Ranking antibody variants against translation initiation factor IF-1

A loop tyrosine, offering a broad aromatic ring between a proline and an aspartate, was the most distinctive residue of this site on translation initiation factor IF-1. Neighbouring strands added hydrophobic side chains, histidines and positive charges. The binder was an antibody Fv. All structures here were computed, and every outcome reflects a prediction about the interface, not a measurement.

Target sequence: MNAFTAEGTVTDCLRSATFRVELTNGHTVLAHLSGRVRKNYIKVMLGDRVQVELSPYDLTKGRITYRFRT

Starting Fv: VH: EVQLVESGGGLVQPGGSLRLSCAASGFTVSDYLMNWVRQAPGKGLEWVGQILAKWLSGTTHYAESVKGRFTISRDDSKNSLYLQMNSLKTEDTAVYYCARNAWDKDYAYYYWGQGTTVTVSS VL: DIVMTQTPLSLSVTPGQPASISCKSSQSVEDDGVFTFLNWVLQKPGQSPQRLIYEASIRDSGVPDRFSGSGSGTDFTLKISRVEAEDVGVYYCMQEYEPITFGQGTKLEIK

In silico complex, binder last:
């Protein structure tokens, strides 16, 4: 199964390392930190630009795979 | 205010073709993941396939049972979803639904149409 | 494909009594233990399907609180605390972790 990648901005921080992300096209998804991001102790905060992998079977859900520094 | 209305069902012989339509109102079809799901008489629900949002290039996926025979498309000018069914078999007899899944603000939503009936019979 | 297996396939309940429906998936429908791609869908007689529960346990808007979902991994349960006449129909579990699949359905009837 191939995931799709999109970029967005964190608009809300929820519990259990879960985030609401507004994609660059205006759509909102619910995302959690990928295992790689968690294992590397990357902190994701409100307003961060992030890369999200989307599920092709439920486009409302994704994984944060990268946090952009700028 | 979201509504989905399927149409185009009917009686068709094995080997025939039929095109189903799903007219959408209250939202822009091309912005969302859309699914076709069917239900044979007296049986359960079976996923047929999907078309992804336009910003994901409208990629389609199909259940193995229909792959190569069915094609999902949409017409943005009519805000409508289509299911082109070719090489129909008697096991394709079912009520066909279109459905939308979306996250909107605080809730995930799922909307279903009323269904349209396809009968494949000699 | 992920196979969804429901038990029982038929349920006859006296009004006011509880009901419980089990759904087991052939593999996990969770993403890293955080998101659970498990839904419950009700089809009332003569009607289109409607979703009741998403994320295994979250009720859709307008769904009475007598409906509750629970479970994780591969084992899921839908409970109705007190069955009412309007609850009759066929209940399906549905997964969206991979290409969508449904359970066989559980027909709920009033005794």
């Amino acid at each position: 199964m191939n995931a799709f990648t999109a970029e967005g901005t964190v608009t809300d921080c929820l519990r259990s390392a879960t985030f609401r992300v507004e994609l660059t096209n205006g759509h909102t998804v619910l995302a959690h930190l990928s295992g790689r991001v968690r294992k590397n102790y990357i902190k994701v905060m409100l307003g961060d630009r992030v890369q999200v992998e989307l599920s092709p079977y439920d486009l409302t859900k994704g994984r944060i795979t990268y946090r952009f520094r700028t | 205010e979201v509504q989905l209305v399927e149409s185009g069902g009917g009686l068709v012989q094995p080997g025939g073709s039929l095109r189903l339509s799903c007219a959408a109102s209250g939202f822009t079809v091309s912005d969302y993941l859309m699914n076709w799901v069917r239900q044979a008489p007296g049986k359960g629900l079976e996923w047929v396939g999907q078309i992804l949002a336009k910003w994901l290039s409208g990629t389609t996926h199909y259940a193995e049972s229909v792959k190569g025979r069915f094609t999902i498309s949409r017409d943005d000018s009519k805000n409508s979803l289509y299911l082109q069914m070719n090489s129909l078999k008697t096991e394709d007899t079912a009520v066909y639904y279109c459905a939308r899944n979306a996250w909107d603000k605080d809730y995930a939503y799922y909307y279903w149409g009323q269904g349209t009936t396809v009968t494949v019979s000699s | 494909d992920i196979v969804m297996t429901q038990t029982p396939l038929s349920l006859s309940v006296t009004p006011g009594q509880p009901a419980s429906i089990s759904c087991k998936s052939s593999q996990s429908v969770e993403d890293d233990g955080v998101f659970t791609f498990l839904n419950w869908v009700l089809q009332k007689p003569g009607q289109s399907p409607q979703r009741l529960i998403y994320e295994a346990s979250i009720r859709d808007s307008g769904v009475p609180d007598r409906f509750s979902g629970s479970g994780s991994g591969t084992d899921f349960t839908l409970k109705i605390s007190r069955v009412e006449a309007e609850d009759v129909g066929v209940y399906y579990c549905m997964q969206e972790y991979e290409p969508i699949t449904f359970g066989q359905g559980t027909k709920l009837e009033i005794k």

Numbering runs sequentially along each chain and follows no antibody scheme. Binder residues carry VH or VL, and unprefixed residues belong to the target. In the starting model, both antibody chains met the loop around Tyr57, while CDR-H2 also reached Phe4 and Leu23, and CDR-L1 lay against His32, Lys61 and Arg63. Each candidate added one mutation to the running best and was compared with it.

VL Phe37Leu, in CDR-L1, ranked far worse than the starting design and was dropped. The phenylalanine had rested against Asp58 and Lys61, whereas the leucine variant could not be placed reliably on the target. Leucine is also hydrophobic, so the size and flat face of the ring probably mattered.

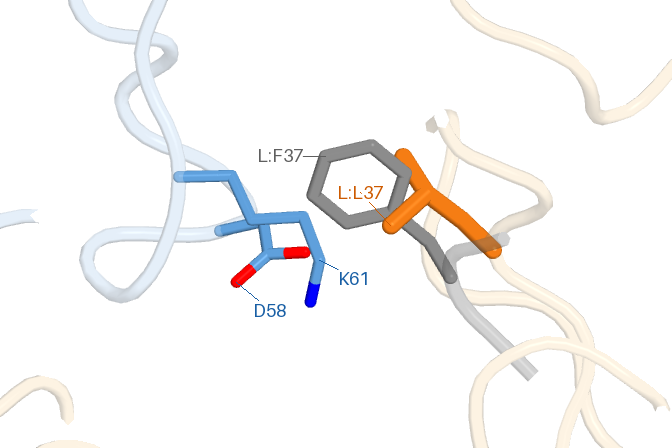
VL Phe37Leu is shown with the old side chain in gray, the new one in orange, and target Asp58 and Lys61 in blue. Each close-up shows one of several predicted models, with close polar atoms joined by dashes; the discussion ignores those that don't recur across predictions.

VL Asp32Glu, in the same loop, scored above the starting design and became the running best. The aspartate had touched His32 and formed a salt bridge with Arg63. Glutamate kept the His32 contact but exchanged the bridge for a hydrogen bond to the backbone of Gly35, in a target helix. Its extra methylene plausibly supplied the reach. VH Trp55 and VH Trp103 also gained hydrogen bonds to His27, so the benefit may not have been purely local.

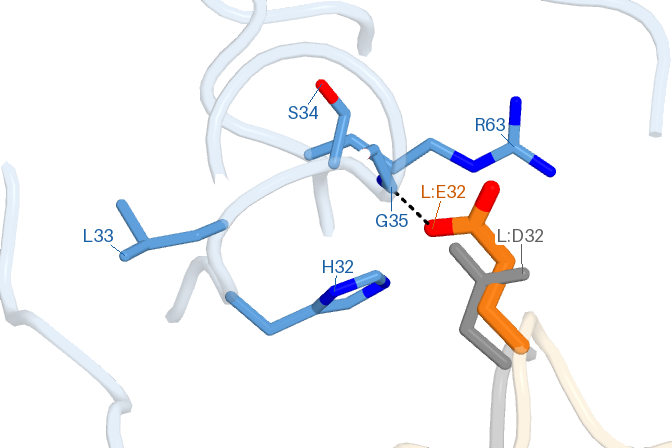
VL Asp32Glu is shown beside target His32, Ser34, Gly35 and Arg63.

With VH Asn101Ile, in CDR-H3, the candidate scored far below the running best. The asparagine had made a hydrogen bond to the backbone of Tyr57. The isoleucine variant gave no trustworthy model of the complex, which left the cause open, although a nonpolar side chain that branches next to its own backbone may have fitted poorly here.

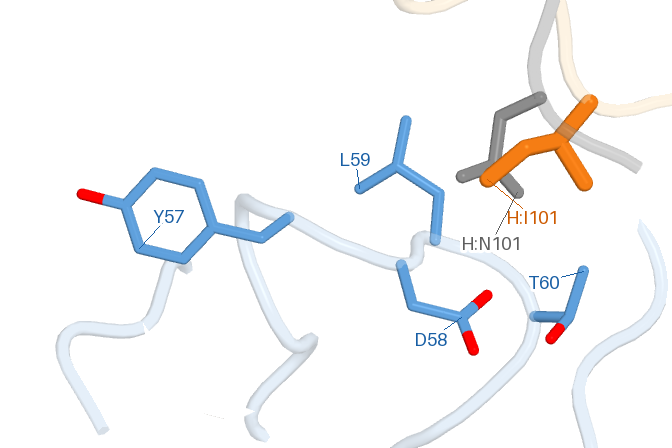
VH Asn101Ile is laid onto the earlier design's pose, beside target Tyr57 through Thr60.

VH Asn101Trp ranked about level with the running best, so asparagine stayed. Tryptophan only grazed Tyr57, and the hydrogen bond from VH Trp55 to His27 disappeared. Because this large residue gave up the bond to the Tyr57 backbone at no clear cost, neither bulk nor the loss of that bond seemed enough to explain the isoleucine result.

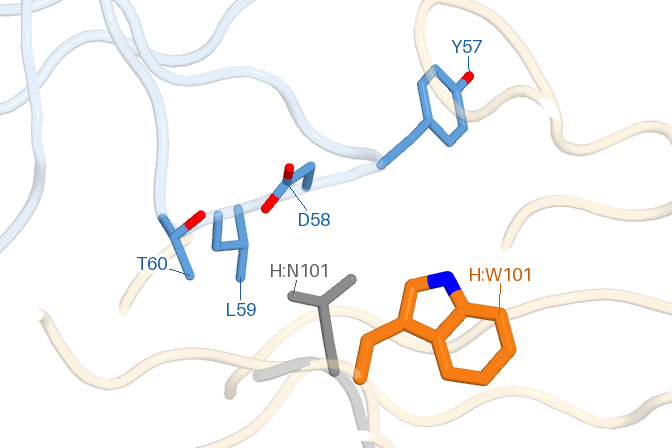
VH Asn101Trp appears with target Tyr57, Asp58, Leu59 and Thr60.

The CDR-H2 mutation VH Trp55Gly ranked far worse and was discarded. The indole had covered Leu23, Asn25, His27 and Leu54 while hydrogen bonding to His27. With glycine, no dependable binding arrangement was predicted. Removing the side chain presumably uncovered this partly hydrophobic patch, and it may also have loosened the antibody loop.

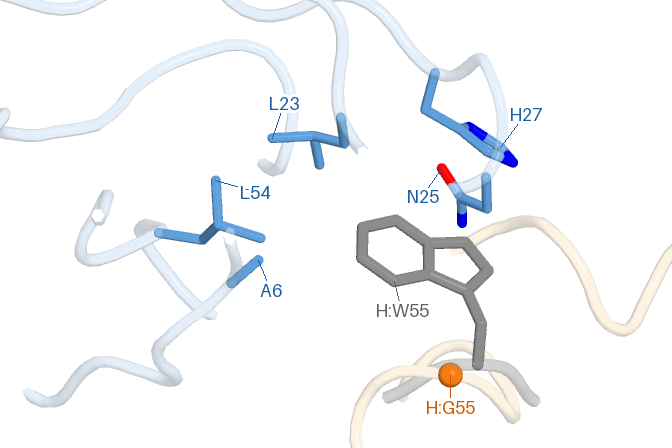
VH Trp55Gly is overlaid on the earlier design's pose, near target Leu23, Asn25, His27 and Leu54.

VH Leu33Asn, in CDR-H1, scored below the running best. Leucine had lain against both Tyr57 and Leu59. Asparagine retained Leu59 and added a hydrogen bond to the backbone of Pro56, but lost the packing against Tyr57. Elsewhere, VH Thr59 left Phe4 and VH Trp103 lost its bond to His27. The new polar contact apparently could not repay these losses, and leucine was kept.

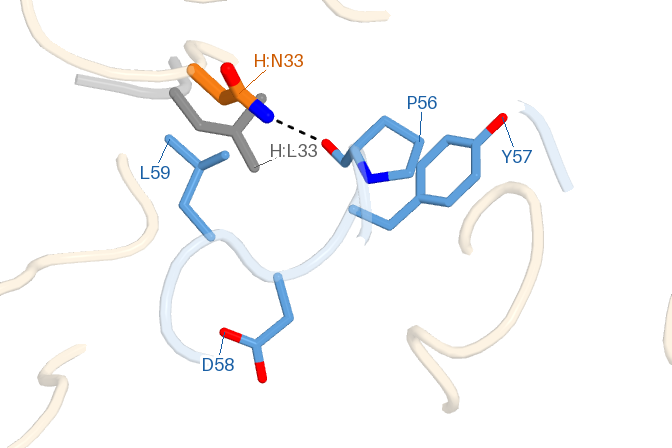
VH Leu33Asn is drawn with target Pro56, Tyr57, Asp58 and Leu59.

The candidate carrying VL Phe35Tyr, in CDR-L1, ranked far worse than the running best. Phenylalanine had nestled among Thr18, Leu30, Ala31, His32 and Lys61, all on target strands. Tyrosine adds only a hydroxyl, yet the placement of the Fv became uncertain. A closely surrounded ring may have little tolerance for a polar group at its tip.

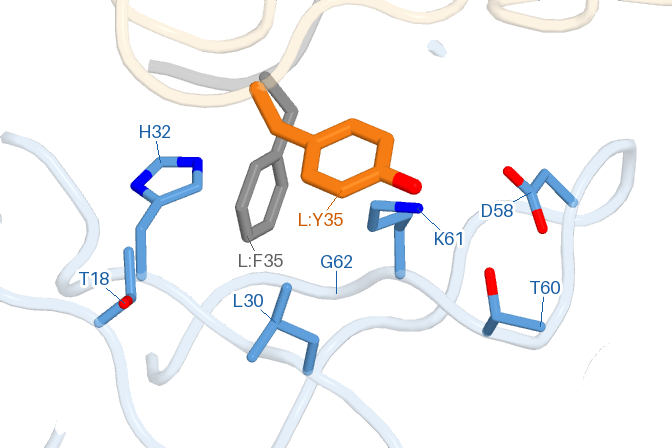
VL Phe35Tyr is superimposed on the earlier design's pose, among target Thr18, Leu30, His32 and Lys61.

VH Asn101His, in CDR-H3, ranked better and was carried forward alongside VL Glu32. The hydrogen bond to the Tyr57 backbone gave way to packing against Asp58. VL Glu96 also stopped pressing on Asp58, which may have eased repulsion between the two acids. A compact polar ring seemed to suit this spot better than the amide, the branched hydrocarbon or the larger indole.

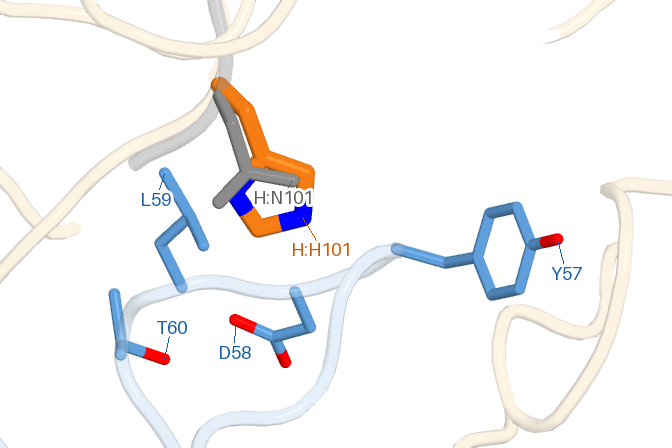
VH Asn101His is shown next to target Tyr57, Asp58, Leu59 and Thr60.

Further along CDR-H3, VH Trp103Thr left the ranking essentially unchanged and was not adopted. Tryptophan had leaned on His27, while threonine merely brushed Thr60. That packing therefore appeared to contribute little, a reminder that a large aromatic residue at an interface is not always essential to it.

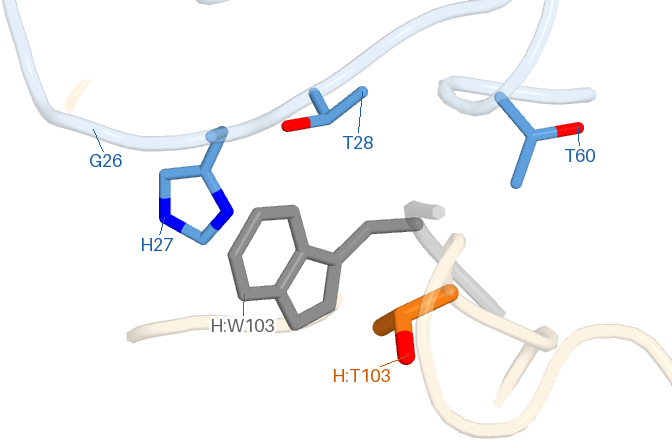
VH Trp103Thr appears with target Gly26, His27, Thr28 and Thr60.

The neighbouring mutation VH Ala102Ser scored below the running best, and alanine remained. Both side chains made only glancing contact with Thr60, so the contacts did not explain the difference.

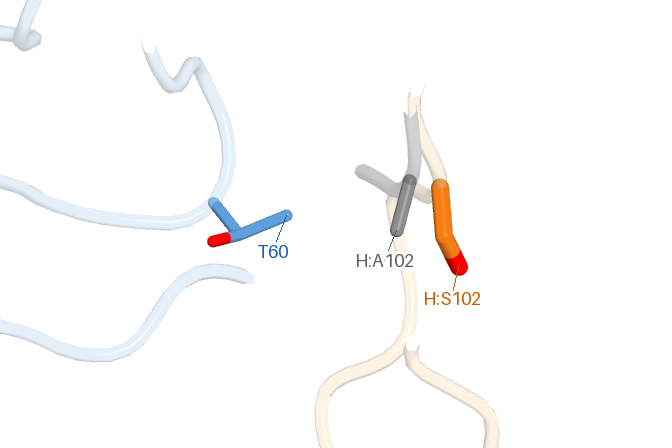
VH Ala102Ser is drawn beside target Thr60.

VH His101Lys ranked worse than the running best. Lysine preserved the packing against Asp58 and added a salt bridge to it, but also brought its positive charge close to Lys61. Other contacts shifted: VH Leu52 moved from Leu59 to Pro56, VL Asp31 and VL Tyr97 reached Met1, and VH Thr59 and VH Asp104 parted from Phe4 and Thr28, respectively. Repulsion, rearrangement or both may have outweighed the bridge, so a charge pair is best judged together with its neighbours. Histidine stayed.

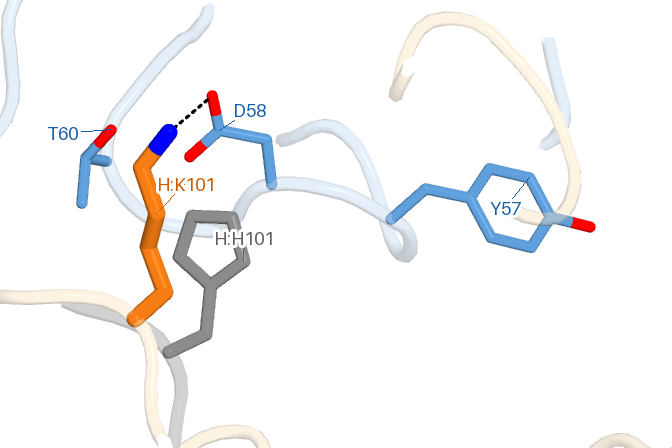
VH His101Lys is shown with target Tyr57, Asp58 and Thr60.

In CDR-L3, VL Ile100Pro scored above the running best and joined the retained mutations. Isoleucine had made no consistent contact with the target, whereas proline settled against Tyr57. Proline rings often pack well on aromatic faces, and the restricted backbone may have steadied the loop. VL Glu96 also regained its contact with Asp58, suggesting that separating these acids was not required for a better ranking.

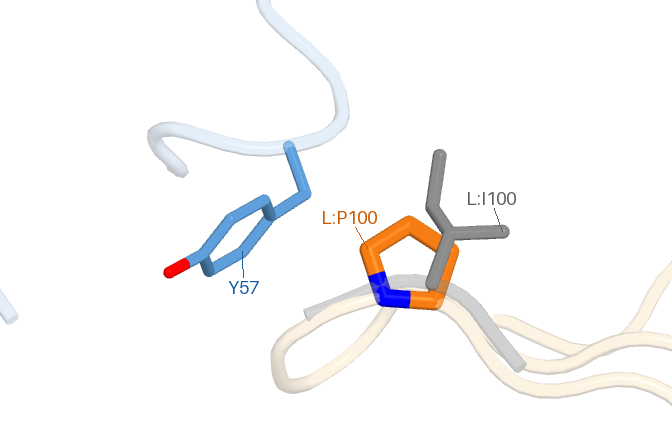
VL Ile100Pro appears beside target Tyr57.

VL Phe35Lys, back in CDR-L1, scored far below the new running best. Lysine hydrogen bonded to Thr18 and still touched His32, but gave up the ring's packing against Leu30, Ala31 and Lys61. VL Glu32 gained a salt bridge with Arg63 and VH Leu52 shifted from Leu59 to Pro56, while VH Trp47 lost Tyr57 and VH Thr59 lost Phe4. A flexible, charged chain was probably a poor substitute for a broad nonpolar surface.

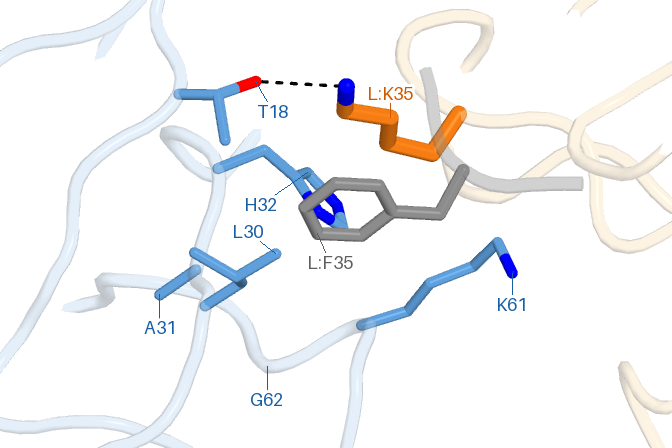
VL Phe35Lys is drawn among target Thr18, Leu30, Ala31, His32 and Lys61.

VL Phe35Tyr, now tried in a design containing VH His101 and VL Pro100, ranked worse and was set aside. This time the model could be interpreted. Tyrosine kept most of the phenylalanine contacts and hydrogen bonded to the backbone of Ala31, but no longer packed against Thr18. VL Glu32 gained a salt bridge with Arg63, and VL Glu55 came to rest against Lys61. In both backgrounds, accommodating the hydroxyl seemed to cost more than it returned.

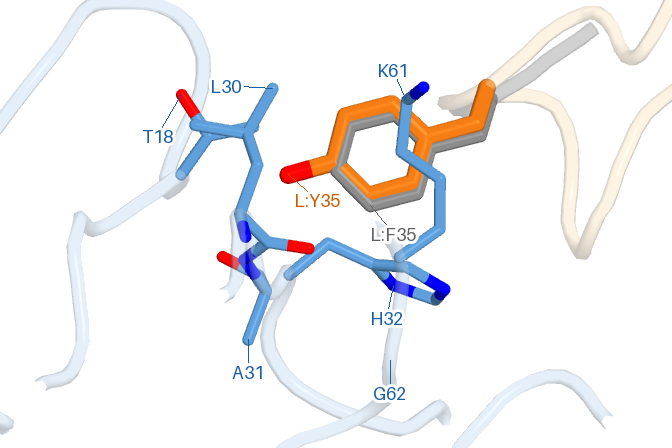
VL Phe35Tyr is shown among target Thr18, Leu30, Ala31, His32 and Lys61.

With VH Asp104Tyr, in CDR-H3, the candidate scored on a par with the running best and was not kept. Aspartate had only skimmed Thr28 and Thr60, while tyrosine made fuller contact with Thr28. Extra packing at this spot appeared to offer little net benefit.

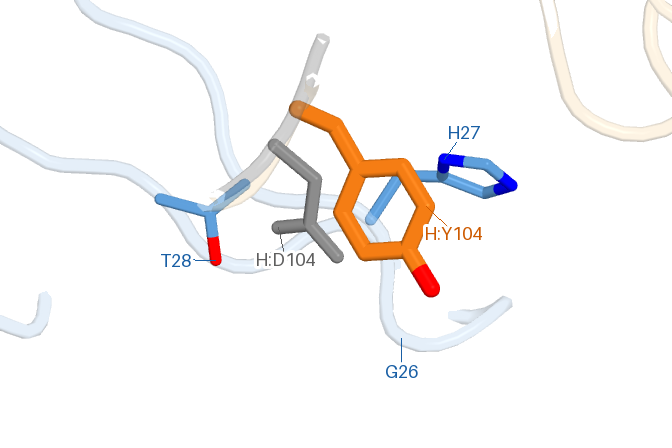
VH Asp104Tyr appears with target Gly26, His27 and Thr28.

The best design overall combined VL Asp32Glu, VH Asn101His and VL Ile100Pro. It ranked far better than the start, and its interface was predicted with confidence.

Final Fv: VH: EVQLVESGGGLVQPGGSLRLSCAASGFTVSDYLMNWVRQAPGKGLEWVGQILAKWLSGTTHYAESVKGRFTISRDDSKNSLYLQMNSLKTEDTAVYYCARHAWDKDYAYYYWGQGTTVTVSS VL: DIVMTQTPLSLSVTPGQPASISCKSSQSVEDEGVFTFLNWVLQKPGQSPQRLIYEASIRDSGVPDRFSGSGSGTDFTLKISRVEAEDVGVYYCMQEYEPPTFGQGTKLEIK

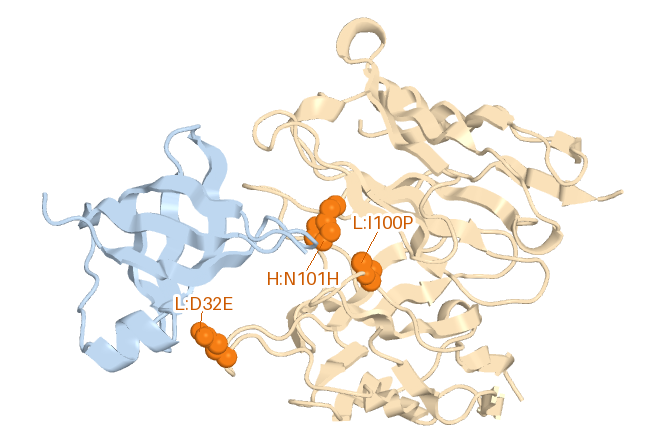
The whole final complex is shown with the target in pale blue, the binder in pale orange, and the side chains that differ from the start as orange spheres.

Taken together, the predictions favored a binder that kept three aromatic anchors: VL Phe35 on the strand surface around Leu30 and His32, VL Phe37 against Asp58 and Lys61, and VH Trp55 over Leu23 and Leu54. Around Tyr57 they favored nonpolar packing from VH Leu33 and VL Pro100. Beside Asp58 they preferred the compact polar ring of VH His101, and near Gly35 the longer acid of VL Glu32. The final model also held a hydrogen bond from VH Gln50 to the Pro56 backbone and salt bridges from VL Asp31 to Arg63 and VL Glu55 to Lys61, though no candidate tested these positions.

The predictions disfavored shrinking the anchors, adding a hydroxyl or a charge at VL position 35, putting asparagine at VH position 33 or serine at VH position 102, and placing isoleucine or lysine at VH position 101. VH positions 103 and 104 tolerated the replacements tried. For predicted binding to this site, a new hydrogen bond was generally a poor trade for well-fitted nonpolar packing.